Side-chain swaps in a minibinder against a phospholipase D-like protein

The target was a phospholipase D-like domain-containing protein from Lactobacillaceae, possibly a single domain of it.

Target sequence: MQTKDDLRAGIEFGFIDDSVEASGRYQPALLTNQGGDTILDHLTDELHTTKGFTFAVAFVTEGGLIDIKSTLNDLAQKGIRGRLITSNYLDFNQPKVFKELLKLPNVDVRIINENGFHTKAYSFNHGDYTSVIIGSANLTQTALKKNFEWNLRVTSTGADVKIMDRFFRHRKVPLPRKIFKTRISAKMA

Starting binder sequence: GESAEEVLQRMLNALAAEFRRSLAKAAEDLGDDDDDNDIAWIRVVNRVQPSLKEYVREFEEFLRS

In silico complex, binder last:
Amino acid sequence: MQTKDDLRAGIEFGFIDDSVEASGRYQPALLTNQGGDTILDHLTDELHTTKGFTFAVAFVTEGGLIDIKSTLNDLAQKGIRGRLITSNYLDFNQPKVFKELLKLPNVDVRIINENGFHTKAYSFNHGDYTSVIIGSANLTQTALKKNFEWNLRVTSTGADVKIMDRFFRHRKVPLPRKIFKTRISAKMA
Amino acid sequence: GESAEEVLQRMLNALAAEFRRSLAKAAEDLGDDDDDNDIAWIRVVNRVQPSLKEYVREFEEFLRS
């Protein structure tokens, strides 16, 4: 009884809760680049208050990294770490992008060499809640600012935060730099 | 009737519910291996992304009708 009610409340009481700030961040939302704020604006807002993040994004460009680099450096000065899971799928990620990723002291990078990795998901731990943005937007300048992209933002609270923590706990050993370096060297050759 | 914003919100709520069900289901099989947990996360997302694309298409068709 309580578990079903708690799960339903996590989805629906984001609309019914009289707390304006709670309903605003807990209500599922469609994020696009049209109509005011860009997807970059939404990502930057989430990053400003995050305690840790995990991005799983198939395609990353220098332009996309440049757009968030200042914010990531601010997080580094606060001791806040993140993870980036991406691919070396043919022609998606240029070797110089991986070189730029190596310069980020607070981002642990994992390269997945799997067929069908087309994921575009951004998760942000805020302590009492976790925000997740899932959709069409890769980490590229055009996807974050210009193209028609559609992303679902979902907020998890209560017991759902503990479930999310199980996916993203920092008990993991960072991707060994020799493996990451080897993949970058092959791309650059 | 229901406004376009209300229709969209019902669709987003349905997608959020689908995501939470997929998340809860995937969490049952999580272990302590970080590599397996990353793949489990990717599988949850891969279930939601096509549904979102289809719901957006259906909503756009609704607006045109």

Every structure was a computed model, and every binding outcome a prediction drawn from those models rather than a measurement.

Round 1 applied W41R and V48W to the starting design, the first template, and gave a large predicted loss. Trp41, in the binder's second helix, had rested against target Ala121, Val132, Met164, Phe167 and Phe168. Arg41 retained only Phe167 of these and brought its positive charge near target Arg169, probably a poor exchange for a ring in a nonpolar pocket. Trp48 gained contact with target Ile134, but the binder shifted.

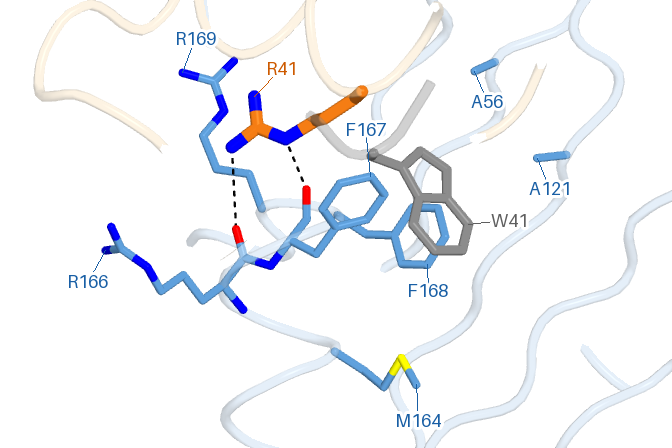
W41R near target Met164, Phe167 and Arg169, with the old side chain gray, the new one orange and target residues blue. Only one of the repeated predictions is pictured each time, with dashes for its possible hydrogen bonds; the discussion ignores those that don't recur across predictions.

Round 2, D32F with D38S, underperformed badly in silico. Binder Asp38 had formed salt bridges with target Arg83 and Arg110, which a short, neutral serine could not replace, while loop residue Asp32 had no stable partner. The variant could not be placed reliably, so blaming the lost charge pairing was only an inference.

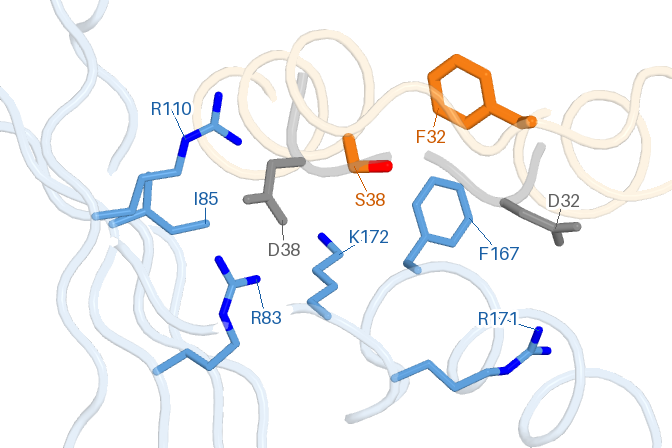
D38S and D32F, overlaid on the template's pose, near target Arg83, Arg110 and Arg171.

In round 3, A27E, D32L and V44L produced a large predicted loss. Binder Ala27 had hydrogen-bonded through its backbone to target Arg166, and Val44 had only grazed target Phe167. No dependable binding mode emerged, and these sparse contacts did not explain why.

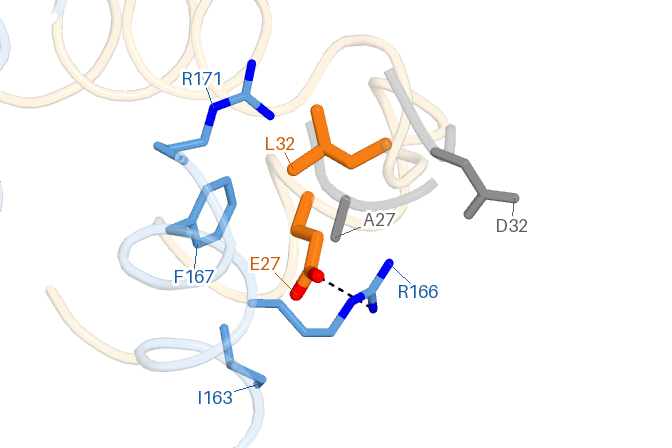
A27E and D32L with target Ile163, Arg166, Phe167 and Arg171.

Round 4 combined Q9R, L12I and W41F, which underperformed the template in silico. In the binder's first helix, Arg9 kept the glutamine's contacts and added a hydrogen bond to target Gln27, but Ile12 no longer reached target Leu152. Phe41 held target Ala121, Phe167 and Phe168 while losing Val132 and Met164, and the pose moved. Nonpolar contact thinned on both helices, so no single swap could be blamed.

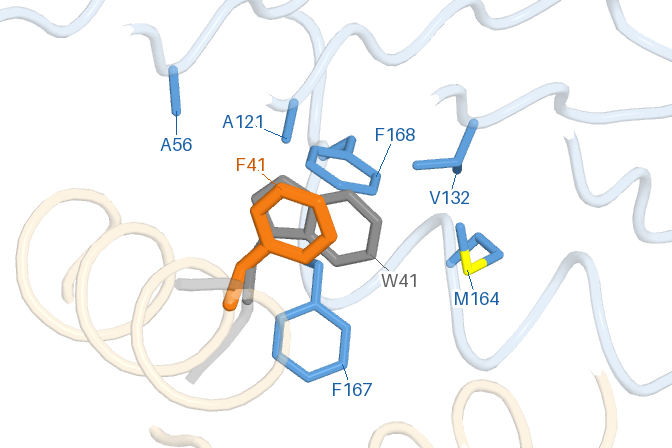
W41F among target Ala121, Val132, Met164, Phe167 and Phe168.

Round 5 tried L12E and I42L, and the predicted loss was large. Binder Leu12 had lain against target Pro28, Ala29, Leu30 and Leu152. Glu12 found a hydrogen bond to the backbone of target Leu30 but gave up Leu152, and a carboxylate in this greasy patch was probably costly. Leu42 kept target Phe117 and added Thr119, yet the binder shifted and its Gln9 lost its contacts.

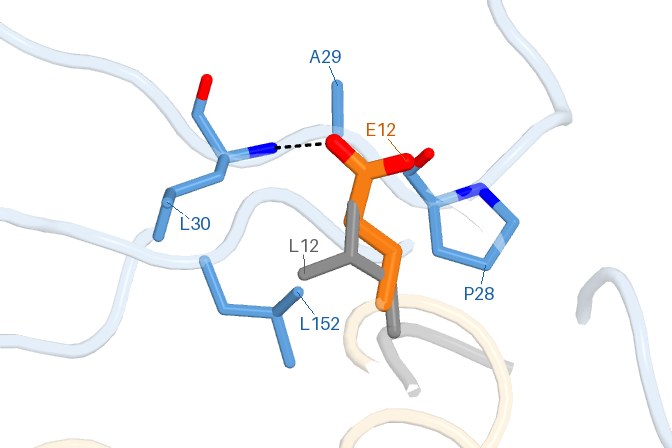
L12E beside target Pro28, Ala29, Leu30 and Leu152.

With N13V and D38Q, round 6 underperformed in silico. Binder position 13 was marginal to the interface before and after. Gln38 still touched target Arg83 and Ile85 but, being neutral, formed no salt bridges. Although binder Asp34 paired with Arg83 in the shifted pose, the result suggested that the arginines favored an acid at position 38.

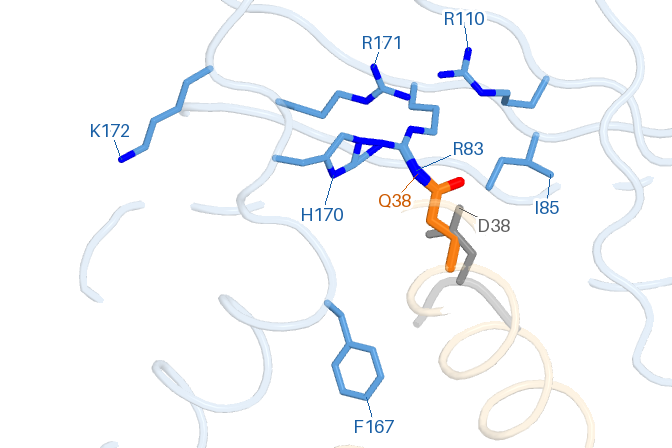
D38Q with target Arg83, Ile85 and Arg110.

Round 7 introduced I42W, Q49N and K53R, for a large predicted loss. Trp42 added target Ile112 to its contact with Phe117. However, the shorter Asn49 lacked the hydrogen bonds that Gln49 had made to the backbone of target His118 and Lys120, and Arg53 left target Trp150. The binder moved, perhaps because its second helix had lost these anchors.

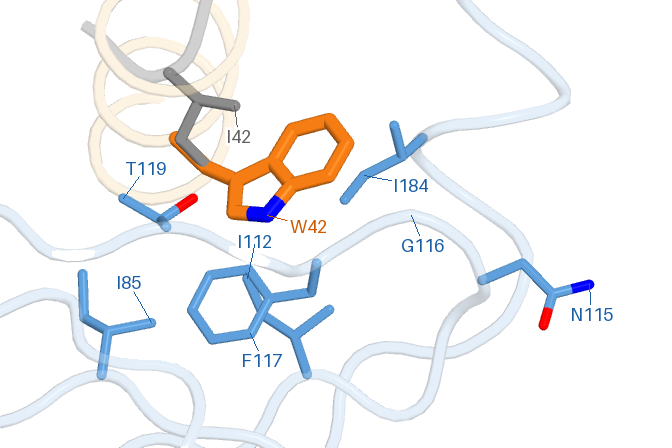
I42W near target Ile85, Ile112 and Phe117.

The round 8 swaps, L30E and D38Y, underperformed by a wide margin in silico. The binder's loop residue Leu30 had leaned on target Arg166 and Phe167, whereas Glu30 only brushed Arg166. Tyr38 hydrogen-bonded to target Arg83 and met Phe167 and Phe168, but apparently did not make up for the lost salt bridges and loop contact.

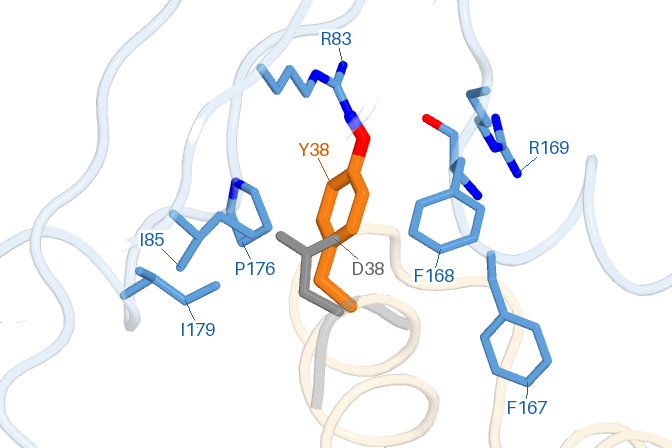
D38Y with target Arg83, Ile85, Phe167 and Phe168.

Round 9 paired Q9I with W41T and brought a large predicted loss, with no trustworthy placement of the binder. Isoleucine had no side-chain group to mimic the hydrogen bond from binder Gln9 to the backbone of target Pro28. Threonine was presumably too small and polar for the pocket that binder Trp41 had filled.

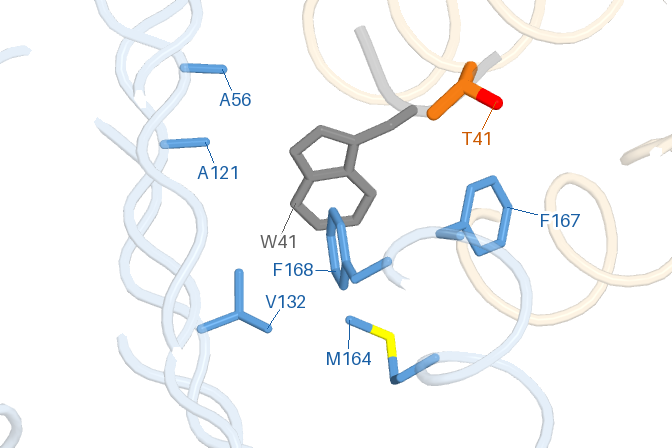
W41T, overlaid on the template's pose, near target Ala121, Met164, Phe167 and Phe168.

In round 10, V44I and L52D underperformed heavily in silico, leaving the binding mode unresolved. The first swap was conservative and lay at the interface's edge. The second replaced a leucine nestled against target Trp150, Asn151 and Leu152 with a short, charged side chain, making it the likelier cause.

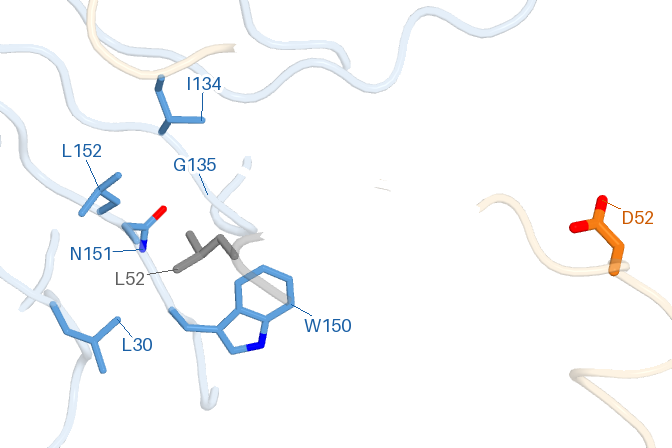
L52D, overlaid on the template's pose, near target Trp150, Asn151 and Leu152.

Round 11 made W41F and E60M, which outperformed the template in silico and were carried forward. Phe41 lost target Val132 but kept Ala121, Phe167, Phe168 and, unlike in round 4, Met164, so the smaller ring evidently could serve this pocket. Binder Glu60 had skimmed target Phe148, and Met60 had no consistent partner. The contacts did not explain the gain or show which swap supplied it.

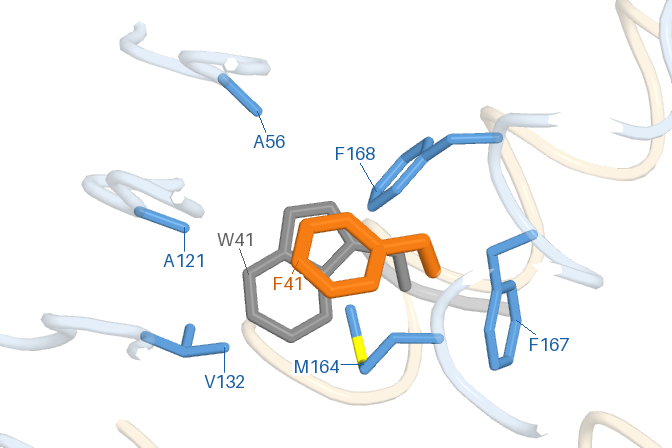
W41F with target Ala121, Val132, Met164, Phe167 and Phe168.

Round 12 tested F19G and D38E on the new template and returned a large predicted loss, without a credible pose. Binder Phe19 had covered target Val132, Ile134 and Val154. Glycine removed that ring and tends to destabilize helices, whereas Glu38 preserved the charge facing the target's arginines, so suspicion fell mainly on F19G.

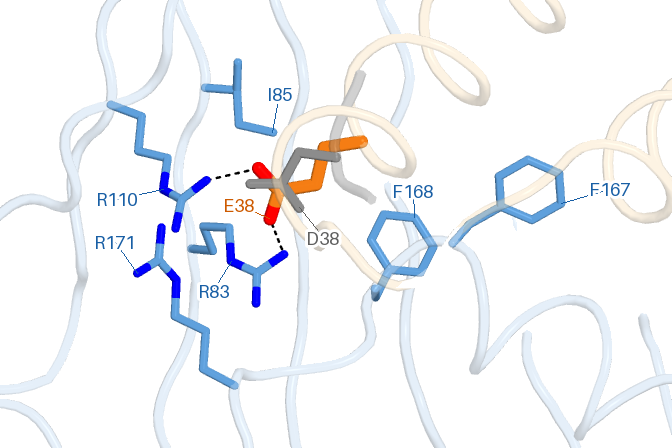
D38E near target Arg83, Ile85 and Arg110.

L12M, L23F and E28V, in round 13, underperformed sharply in silico. Binder Met12 kept all of the leucine's partners, Phe23 still met target Met164 and Phe167, and Val28 gave up only a glancing contact with target Arg166. Elsewhere, binder Phe41 lost Met164 and Asp34 lost target Arg171, but such modest changes did not account for the size of the drop.

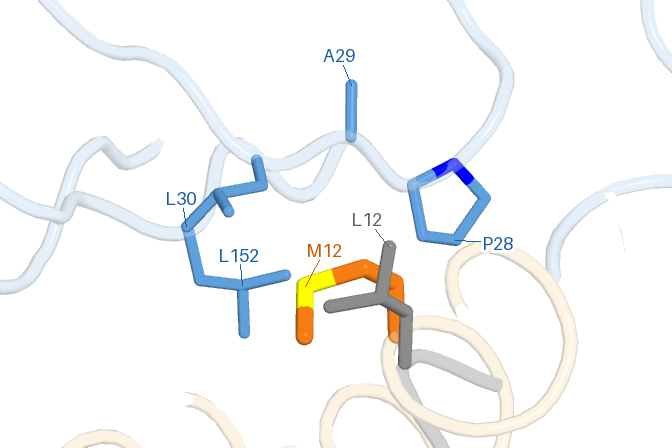
L12M among target Pro28, Ala29, Leu30 and Leu152.

Round 14 brought together E5R, L15V and D38E, yielding a predicted gain, and all three entered the template. Binder Glu38 kept the salt bridges to target Arg83 and Arg110, and its longer chain reached Phe168 and Phe180 as well as Ile85. Val15 sat more firmly against target Leu152, while Arg5 only grazed target Leu7. Charge pairing with added nonpolar contact at position 38 was a plausible cause, though it was not isolated. The result also supported blaming F19G in round 12.

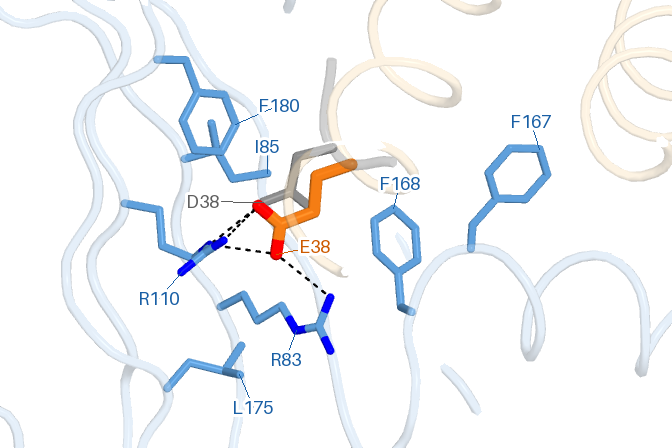
D38E with target Arg83, Ile85, Arg110, Phe168 and Phe180.

In round 15, R5V and D35E performed about level with the template in silico and were not retained. Binder position 5 remained peripheral. Glu35 lost the salt bridges that Asp35 had made with target Arg110 and Lys178, possibly offset by a new one between binder Arg43 and target Glu114.

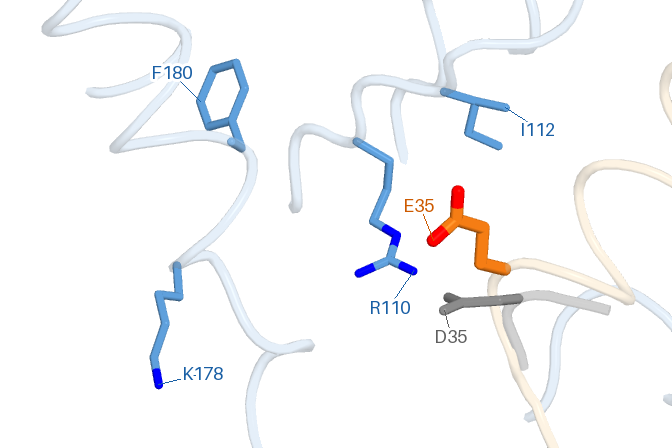
D35E near target Arg110, Ile112 and Lys178.

Round 16 applied N37I, F41L and V56N, with a predicted loss. Binder Ile37 stayed on target Phe167 but lost the asparagine's hydrogen bond to the backbone of Arg166. Leu41 kept target Phe167 and Phe168 yet fell short of Ala121 and Met164, suggesting an underfilled pocket. Asn56 still touched target Trp150, as the valine had.

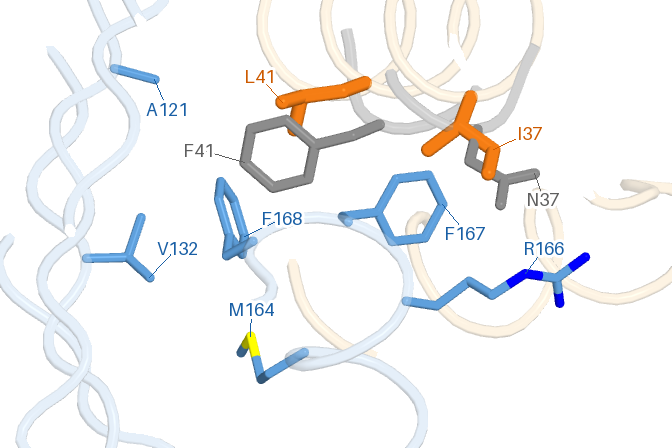
F41L and N37I with target Ala121, Met164, Arg166, Phe167 and Phe168.

Round 17 combined R5H, F19S and A24E, which underperformed severely in silico and could not be positioned with confidence. Binder Arg5 and Ala24 had made only fleeting contacts. Serine, like glycine earlier, would have stripped the ring from target Val132, Ile134 and Val154, again implicating binder position 19.

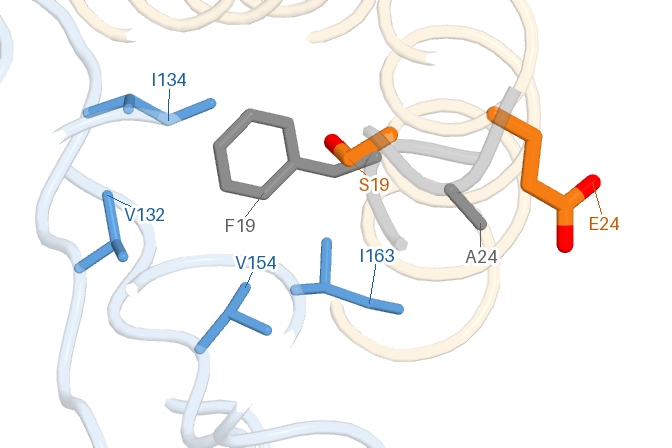
F19S and A24E, overlaid on the template's pose, near target Val132, Ile134, Val154 and Ile163.

D35Q and N46D, in round 18, left predicted binding essentially unchanged, and the template stood. Binder Gln35 traded its salt bridges for contact with target Phe180, while Asp46 preserved the hydrogen bond to target Thr119. Together with round 15, this suggested that the charge pairs at position 35 were dispensable.

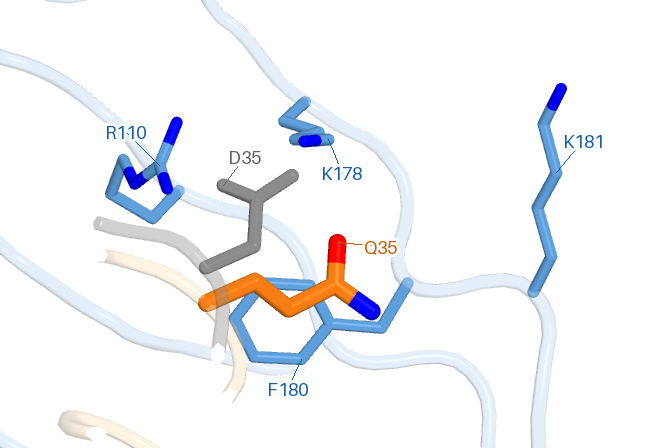
D35Q near target Arg110, Lys178 and Phe180.

The best design was the round 14 template, carrying E5R, L15V, D38E, W41F and E60M. It outperformed the starting design in silico, and its interface was modeled with confidence.

Final binder sequence: GESAREVLQRMLNAVAAEFRRSLAKAAEDLGDDDDDNEIAFIRVVNRVQPSLKEYVREFMEFLRS

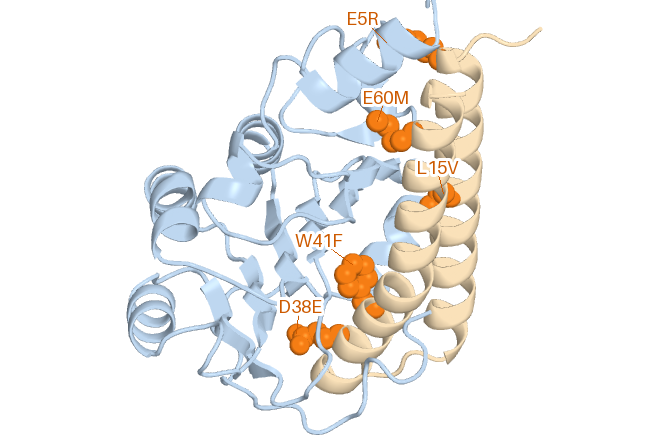
The final complex, with the target pale blue, the binder pale orange and side chains that differ from the start as orange spheres.

Overall, the predictions favored a binder that covered the target's nonpolar surface with both helices, although swaps were always tested in groups. The main anchors appeared to be Phe19 over target Val132, Ile134 and Val154; an aromatic ring at position 41, phenylalanine in the best design, against target Ala121, Met164, Phe167 and Phe168; and leucines at positions 12 and 52 flanking target Leu152. Among polar contacts, the models favored an acid at position 38, glutamate in the best design, facing target Arg83 and Arg110, and designs that kept the backbone-directed hydrogen bonds of binder Asn37 and Gln49. Binder positions 5, 35 and 46 tolerated the swaps of rounds 15 and 18. The predictions argued against charged residues at positions 12, 30, 41 and 52, small side chains at 19 and 41, and neutral ones at 38.